# A 64-residue minibinder against a DegT/DnrJ/EryC1/StrS aminotransferase

Target, from Candidatus Collierbacteria (possibly one domain of the protein): MFQGEPSLGSIYGEEERVAVNKTLEASMDPSVGFYAAKETLELEKEFARVCNADHAVAFNGAGSALDLIFKALHLKAGDEVISCSLNFPGTHLSIIGEGGRLILCEPDPKTINIDPFDVAKKLTPRTRAVLVTHMNGLAADVDMLKQVIDTSTLFGPDKPKIICDAARSIGTTYKGQHLGSEAWATFFSLQSKKVISTLGEGGIVTTNDTHLAETLKNYRSFGRSFEWGSNFKMTKIQTAVGLVQLEKLPHLVSLRRNLADQRNQEFSTLGEINIQEDTPYSESSYYLYTLILPENEGGKKRDQLMDILKFKYGIGSVVGNPPTYKLNQLIRSETEGQSLPIAENLGERIICLSLHPSMTQEVNQYIIDSFTNAYRDIFS

Starting binder: SEIEEIVEELFKEVKKAQYASQSKEPEAIQRFKDLKELLKKYLKLFSKELLEDYKRTGKPRGIN

Modelled complex:
């Protein structure tokens, strides 16, 4: 059975075993130990280089990375953060947990990413940030969002920051470059399901803001004698694996794109299904292979399609993602009165098919044929 | 409002022009740039409308 979101998104092999073994051998000397300062700097340097960013800061997880970005904003009561309603709940919980007022916005139904027009409608003098999730491996139009913010007369000198959630989008390109320098801060996840990973958990923030980078390093390591902090450090063995995984990134993305291209050729003529594929400004890493069913074909029939794929064909699928207020009661209560009809309709029409870089052409064709048969059975 | 409708249509036209500019034809690239400048002008007008709405309601547009 193929999982809709595989528990291990990357390919691990001898290179990771060697990196772990070398790290263990070097660290078992009592005078050396498992301190990761040099290794963390090396991973950060390589991540920054890949992302064309001035700085990278490594963390034990993407969730803590996002929490600390918001802590660096010093949100006050009534400060607003705009974020697309189709999202991972943890992203919105970080806004709420750091004292921000969550303002939901609509997605662009073609890309599933945040709609710059709806952001423009929801700006107020209290807006402190726009949190942009690059959904499922496809980048949002960050430059259009910058134009919306930069031309607004609602703000004094302290304009809202754009923060990008690239937890699902490492290896994605935006205007010919890897994500990581498109916004004030971009964060990545290295959790087990991601395109690359660091043995279960991990996170990276990239930024061109030297002050933010130094603040985050303080927060990560007990303040480094300057201010508040705690322990959010990545371990030595995680950094060693991260370097190996980062080196594999172009190959892993290429494998995902090749599988997706084969599917796109077949599915582009299947009814009126839309595919979350490349835009003029972004090449997808295909963390999730995402289809959008036609309008008025969502809901029960989308759920039936997912059930048939699973139980008749052995193909797992997921919805990435419903509106967060349908998934979490605190988010629902904090966003009461906000109407998101486009998000609600779109969230009922999304289906993400199983995709993994280790899939053979034969397995990929089986997935294509199975989806086609199941779709035609329900919608024809 | 009339300004909001114009802004909404300009976003649609900018998106169409962005896709057309993939051809890399000079005329398509220039049309994309011209529409972005026009959108910029109307976004400034929209900002004023949003401020007046916010002063009246205390809320972002579309929120009860």
């Amino acid at each position: 059975m193929f999982q809709g979101e595989p528990s291990l998104g990357s390919i691990y092999g001898e290179e990771e075993r060697v990196a772990v073994n070398k790290t263990l051998e070097a660290s078992m000397d009592p005078s050396v130990g498992f301190y990761a300062a040099k290794e963390t700097l090396e991973l950060e340097k390589e991540f920054a280089r890949v992302c064309n960013a001035d700085h990278a800061v490594a963390f034990n997880g993407a969730g803590s990375a996002l929490d600390l970005i918001f802590k660096a904003l010093h949100l006050k009561a009534g400060d607003e953060v705009i974020s697309c309603s189709l999202n991972f709940p943890g992203t919105h919980l970080s806004i709420i947990g750091e004292g921000g007022r969550l303002i939901l916005c609509e997605p662009d139904p073609k890309t599933i990413n945040i709609d710059p027009f709806d952001v423009a409608k929801k700006l107020t003098p209290r807006t402190r940030a726009v949190l942009v999730t690059h959904m499922n491996g496809l980048a949002a139009d960050v430059d259009m969002l910058k134009q919306v913010i930069d031309t607004s007369t609602l703000f004094g000198p302290d304009k809202p920051k754009i923060i990008c959630d690239a937890a699902r989008s490492i290896g994605t390109t935006y205007k010919g470059q890897h994500l990581g320098s498109e916004a004030w801060a971009t964060f990545f996840s290295l959790q087990s399901k991601k395109v690359i990973s660091t043995l279960g958990e991990g996170g990276i923030v990239t930024t061109n803001d030297t002050h933010l980078a130094e603040t985050l390093k303080n927060y990560r390591s007990f303040g480094r004698s300057f201010e508040w902090g705690s322990n959010f450090k990545m371990t030595k063995i995680q950094t060693a694996v991260g370097l190996v995984q980062l080196e594999k990134l172009p190959h892993l993305v290429s494998l995902r794109r090749n599988l997706a291209d084969q599917r796109n050729q077949e599915f582009s003529t299947l009814g009126e299904i839309n595919i979350q594929e490349d835009t003029p400004y972004s090449e997808s890493s295909y963390y999730l292979y995402t289809l959008i069913l036609p309008e008025n074909e969502g809901g029960k029939k989308r759920d039936q399609l997912m059930d048939i794929l699973k139980f008749k064909y052995g193909i797992g699928s997921v919805v990435g993602n419903p509106p967060t207020y349908k998934l979490n009661q605190l988010i629902r209560s904090e966003t009461e009165g906000q109407s998101l009809p486009i998000a609600e309709n779109l969230g009922e029409r999304i289906i993400c098919l199983s995709l993994h870089p280790s899939m053979t052409q034969e397995v990929n064709q089986y997935i294509i044929d199975s989806f086609t048969n199941a779709y035609r059975d329900i919608f024809s | 409002s009339e300004i909001e409708e114009i802004v909404e249509e300009l976003f649609k036209e900018v998106k169409k022009a962005q896709y057309a500019s993939q051809s890399k034809e000079p005329e398509a690239i220039q049309r994309f740039k011209d529409l972005k400048e026009l959108l910029k002008k109307y976004l400034k007008l929209f900002s004023k409308e949003l401020l007046e709405d916010y002063k009246r309601t205390g809320k972002p547009r579309g929120i009860n």

Nothing here was measured: every structure was predicted, and every binding outcome was inferred from those predictions.

The starting binder met the target with two helices and a C-terminal loop. On helix 1, Glu4, Val7, Glu8 and Phe11 gathered around target Phe117, Lys15 formed a salt bridge with target Asp108, and Gln18, Tyr19 and Gln22 lay against the target loop at Pro280. Helix 2 ran along the target from Gln147 to Leu154 and also reached its Ala120 to Arg126 stretch. In the binder's tail, Pro60 and Ile63 rested on target Ile103.

## The target loops at Pro280 and Ser152

When Y19I was put into the binder, predicted affinity fell sharply. Tyr19, on helix 1, had rested against target Pro280, and with isoleucine there the binder could not be placed reliably. Aromatic rings stack well on proline, whereas a β-branched side chain offers no flat face and is less comfortable in a helix; either may have mattered. The starting design remained the running best.

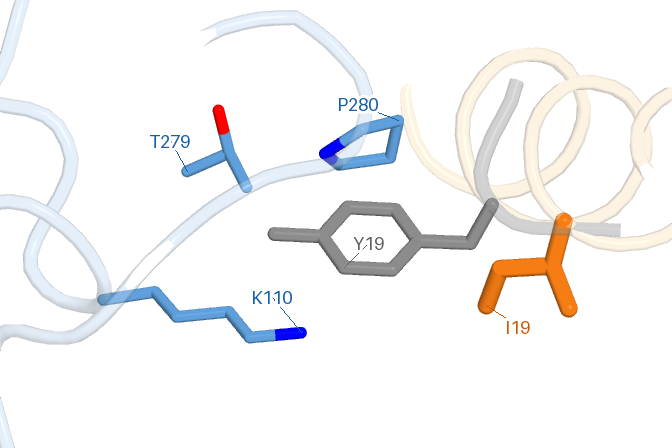
Y19I overlaid on the earlier pose, with the old side chain in gray, the new one in orange, and target Lys110, Thr279 and Pro280 in blue. In every panel, a dashed line is a polar contact in that particular model; a bond that most other predictions lack is treated as absent in the text.

S47D seemed to leave predicted affinity about intact. On helix 2, aspartate made the same hydrogen bonds as serine, to target Ser152 and the backbone of Thr153, suggesting that either small polar residue suited this loop. Elsewhere, binder Phe11 gained a contact with target Ala120, while binder Glu4 lost its salt bridge to target Lys121. The mutation was not kept.

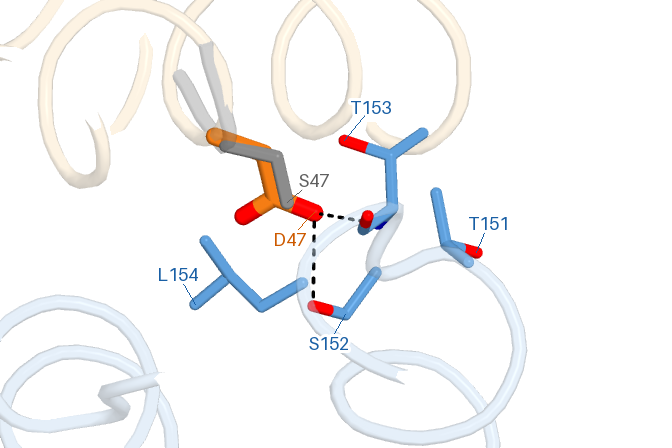
S47D beside target Thr151, Ser152, Thr153 and Leu154.

## The binder's loops and helical faces

In silico, the E25S/N64R variant's affinity improved over the running best, and both mutations were carried forward. Position 25, in the loop between the binder's helices, had no lasting target contact before or after. At the C terminus, Asn64 had shared a backbone hydrogen bond with target Gly337, which Arg64 only grazed. Binder Lys48 gained contact with target Thr153, while binder Glu4 lost its salt bridge to target Lys121 and binder Tyr54 its packing against target Arg126. These contacts did not explain the gain, and neither mutation could be credited alone.

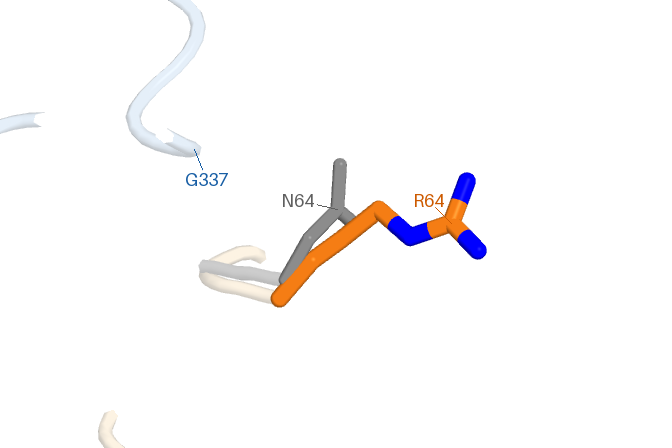
N64R near target Gly337.

E8M was predicted to make the binder bind far worse, and was dropped. Glu8, on helix 1, had lain against target Phe117; the variant had no dependable binding pose. Methionine would ordinarily suit an aromatic neighbour, so the glutamate may have contributed something beyond packing, perhaps through its charge.

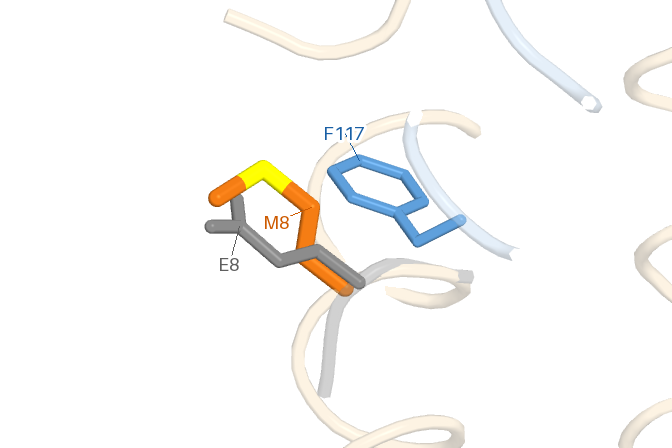
E8M overlaid on the earlier pose, beside target Phe117.

Following K44Q/L50W, the modelled complex was much less stable, and neither mutation was kept. On helix 2, Lys44 had touched target Thr153 and Leu50 had leaned on target Lys121, but no clear docking emerged for the variant. Tryptophan may have been too bulky for the leucine's space, although the lost charge at position 44 could also have been responsible.

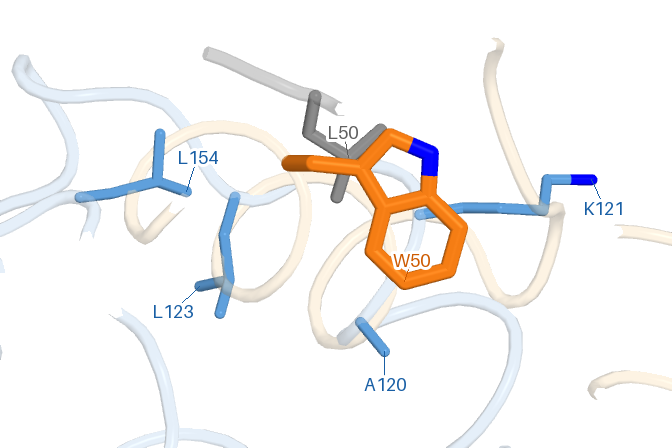
L50W overlaid on the earlier pose, among target Ala120, Lys121, Leu123 and Leu154.

Within the binder, R64W greatly decreased computed affinity, so Arg64 stayed. The arginine had only brushed target Gly337, and tryptophan made similarly slight contact with target Gln338. Farther away, binder Tyr19 lost a contact with target Lys110, as did binder Lys48 with target Thr153. The terminus perhaps favored a polar residue over a large ring with little to bury against, but such light contacts hardly accounted for the size of the drop.

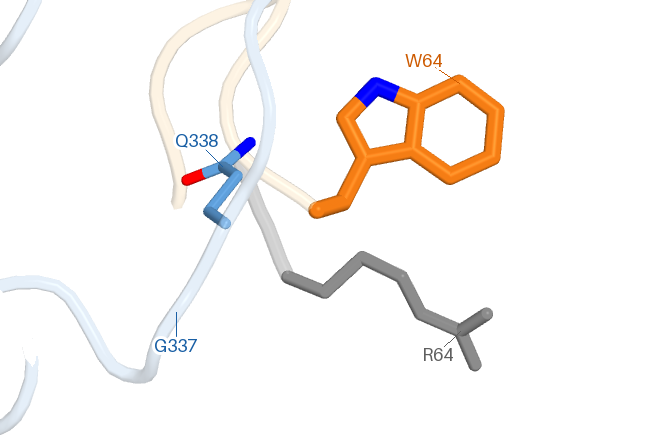
R64W near target Gly337 and Gln338.

## The patch around target Phe117

When E8Y/K48Q was introduced, predicted affinity fell steeply, and the pair was discarded. Binder Glu8 had contacted target Phe117 and binder Lys48 target Thr153; the variant's position on the target was uncertain. The two effects could not be separated, but together with E8M the result was consistent with a preference for glutamate at position 8.

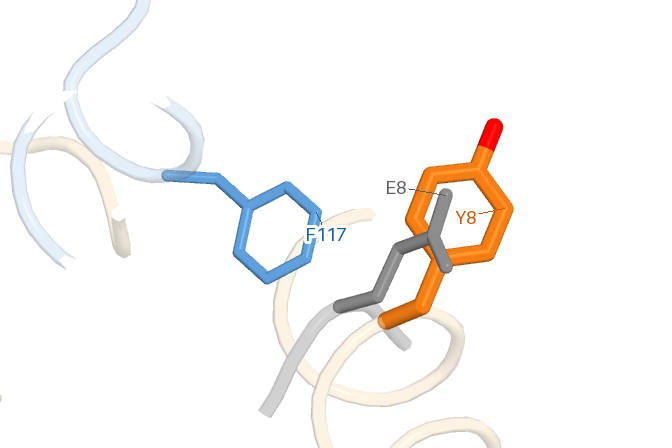
E8Y overlaid on the earlier pose, beside target Phe117.

F11W seemed to diminish predicted affinity severely. Binder Phe11 had nestled among target Pro116, Phe117, Met144 and Val148, and with tryptophan no convincing complex formed. This hydrophobic pocket probably had room for a phenyl ring but not the larger indole. Phe11 was retained.

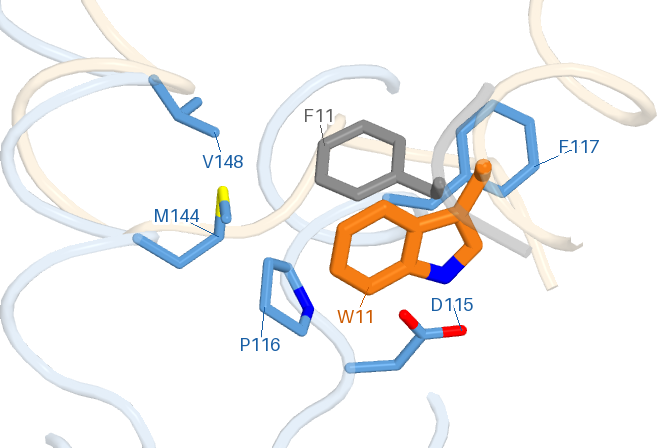
F11W overlaid on the earlier pose, with target Pro116, Phe117, Met144 and Val148.

## Helix 2 and the neighbouring pocket

In silico, the L51K variant's affinity surpassed that of the running best, and the mutation was adopted. Leu51, on helix 2, had contacted target Leu154, and lysine did the same. Its methylene chain could plausibly supply the packing while its charged tip faced solvent, though no new contact explained the improvement.

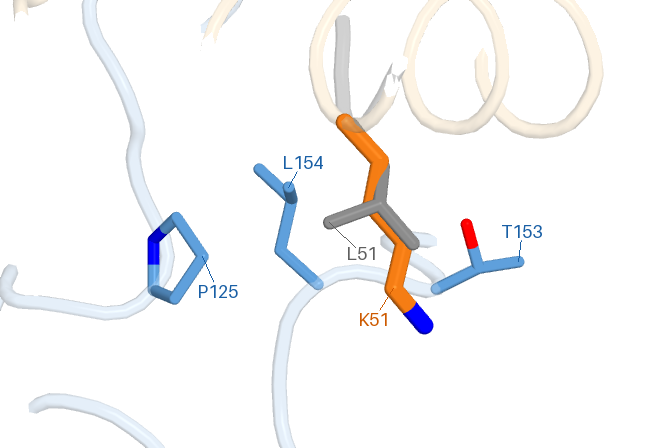
L51K with target Pro125, Thr153 and Leu154.

A28D was predicted to make the binder bind better, and it joined the running best. Neither alanine nor aspartate made persistent contact with the target, so the interface offered no explanation. Position 28 lay near the start of helix 2, where a negative charge can complement the helix dipole, and the mutation may have steadied the binder's own fold.

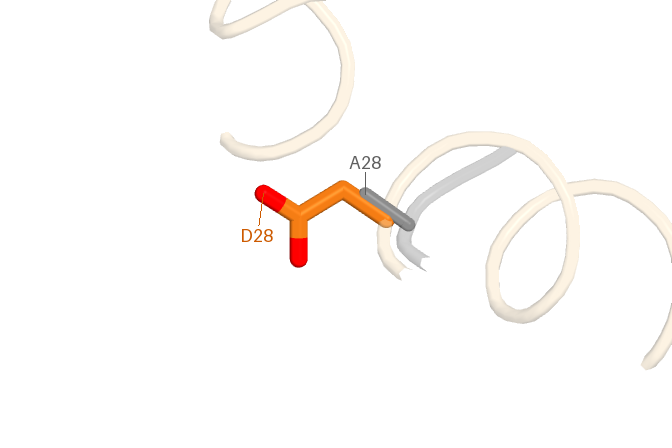
A28D, with no target residue close enough to be drawn.

Following F11L/K51Q, the complex was computed to be far less stable, and both mutations were rejected. Binder Leu11 still reached target Phe117 and Met144 but no longer Pro116 or Val148, whereas Gln51 preserved the contact with target Leu154. Along helix 2, Leu43 gained contact with target Thr151 as Lys40 lost it, and Ser47 gained a hydrogen bond to target Ser152 and packing against target Thr153. An underfilled pocket was the likelier cause, although neither mutation was tested alone.

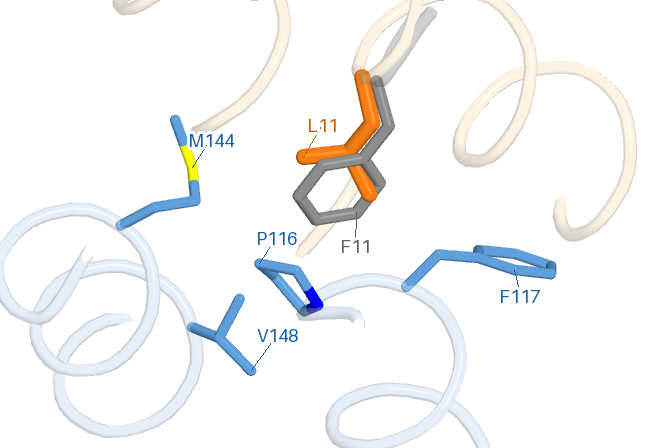
F11L among target Pro116, Phe117, Met144 and Val148.

Within the binder, K40N did not appreciably alter predicted affinity, and it was not carried forward. Lys40, on helix 2, had rested on target Thr151. Asparagine kept that contact and added both packing and a hydrogen bond with target Gln147. A surface hydrogen bond competes with water, which may be why the addition brought no clear benefit.

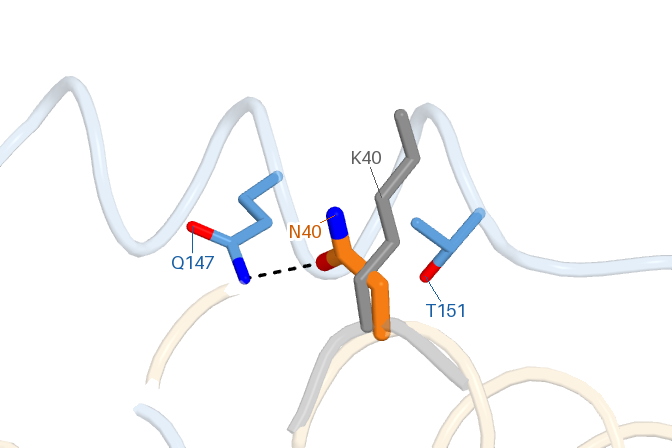
K40N beside target Gln147 and Thr151.

## Helix 1 at target Pro280 and Tyr281

When Q18V was put into the binder, expected affinity dropped markedly, and Gln18 was kept. The glutamine had lain across target Pro280 and Tyr281, and in the starting design it had also hydrogen-bonded to target Asp141. The valine variant could not be docked with confidence. A short, β-branched side chain probably lacked the reach and may also have weakened the helix.

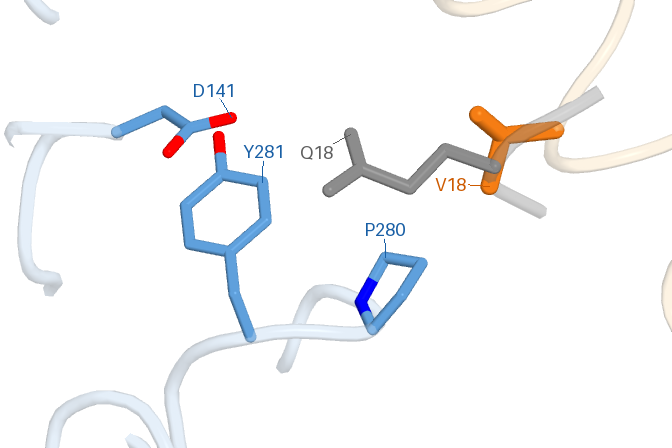
Q18V overlaid on the earlier pose, with target Asp141, Pro280 and Tyr281.

Q22I seemed to diminish modelled affinity greatly and was set aside. Binder Gln22, a helical turn beyond Gln18, had also touched target Pro280, and the variant found no well-defined pose. Either the loss of polarity or the branching near the backbone could have been responsible.

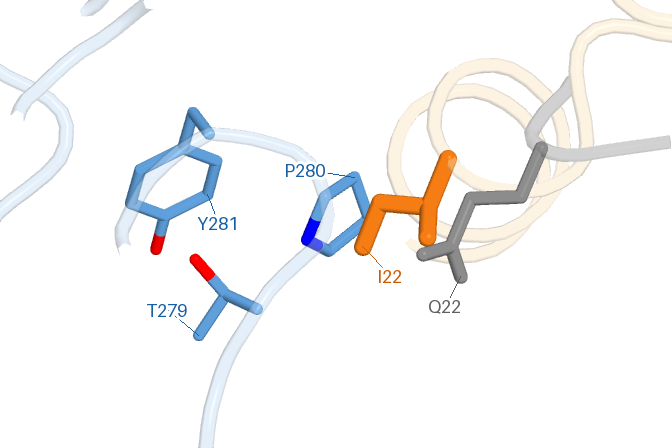
Q22I overlaid on the earlier pose, with target Thr279, Pro280 and Tyr281.

In silico, the Q22M variant's affinity was on par with the running best, which stayed unchanged. Methionine lay against target Pro280 as glutamine had. The amide therefore appeared dispensable, pointing to shape as the likelier problem with isoleucine.

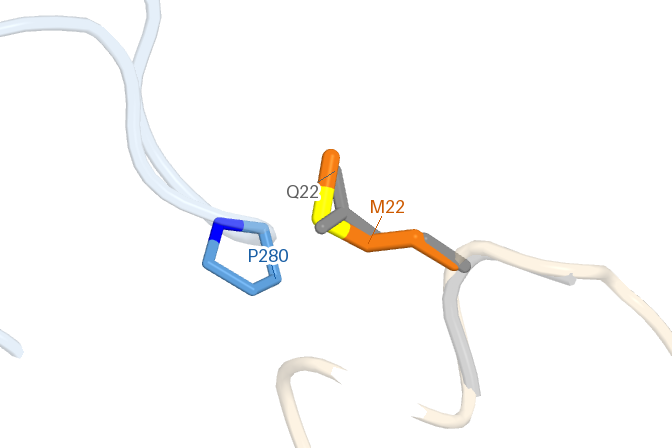
Q22M beside target Pro280.

## The interface as a whole

The best design overall carried E25S/A28D/L51K/N64R. It was predicted to bind far better than the starting design, and its interface was modelled with confidence.

Final binder: SEIEEIVEELFKEVKKAQYASQSKSPEDIQRFKDLKELLKKYLKLFSKELKEDYKRTGKPRGIR

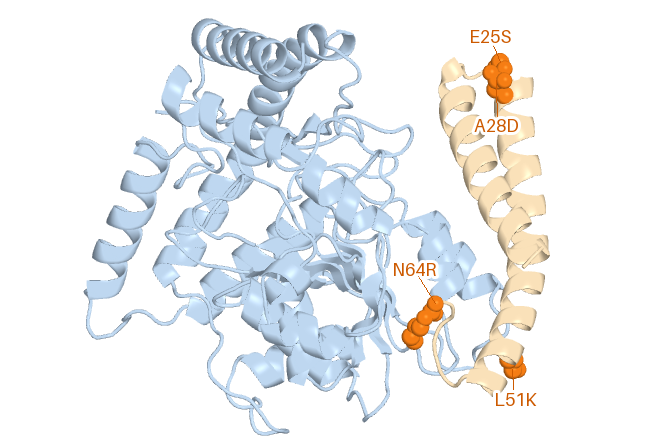
The final complex, with the target in pale blue, the binder in pale orange, and side chains that differ from the start as orange spheres.

The predictions favored keeping the helix 1 face intact: phenylalanine at binder position 11 for the hydrophobic pocket, glutamate at 8 beside target Phe117, and Gln18, Tyr19 and a long unbranched residue at 22 around target Pro280. On helix 2, they accepted serine or aspartate at 47 and lysine or asparagine at 40. The predicted gains came at the margins, from lysine at 51, aspartate at 28, and Ser25 together with Arg64.

The predictions argued against β-branched residues at binder positions 18, 19 and 22, methionine at 8, and tryptophan at 11 or 64. Tyrosine at 8, leucine at 11 and tryptophan at 50 also looked best avoided, though each was seen only alongside a second mutation.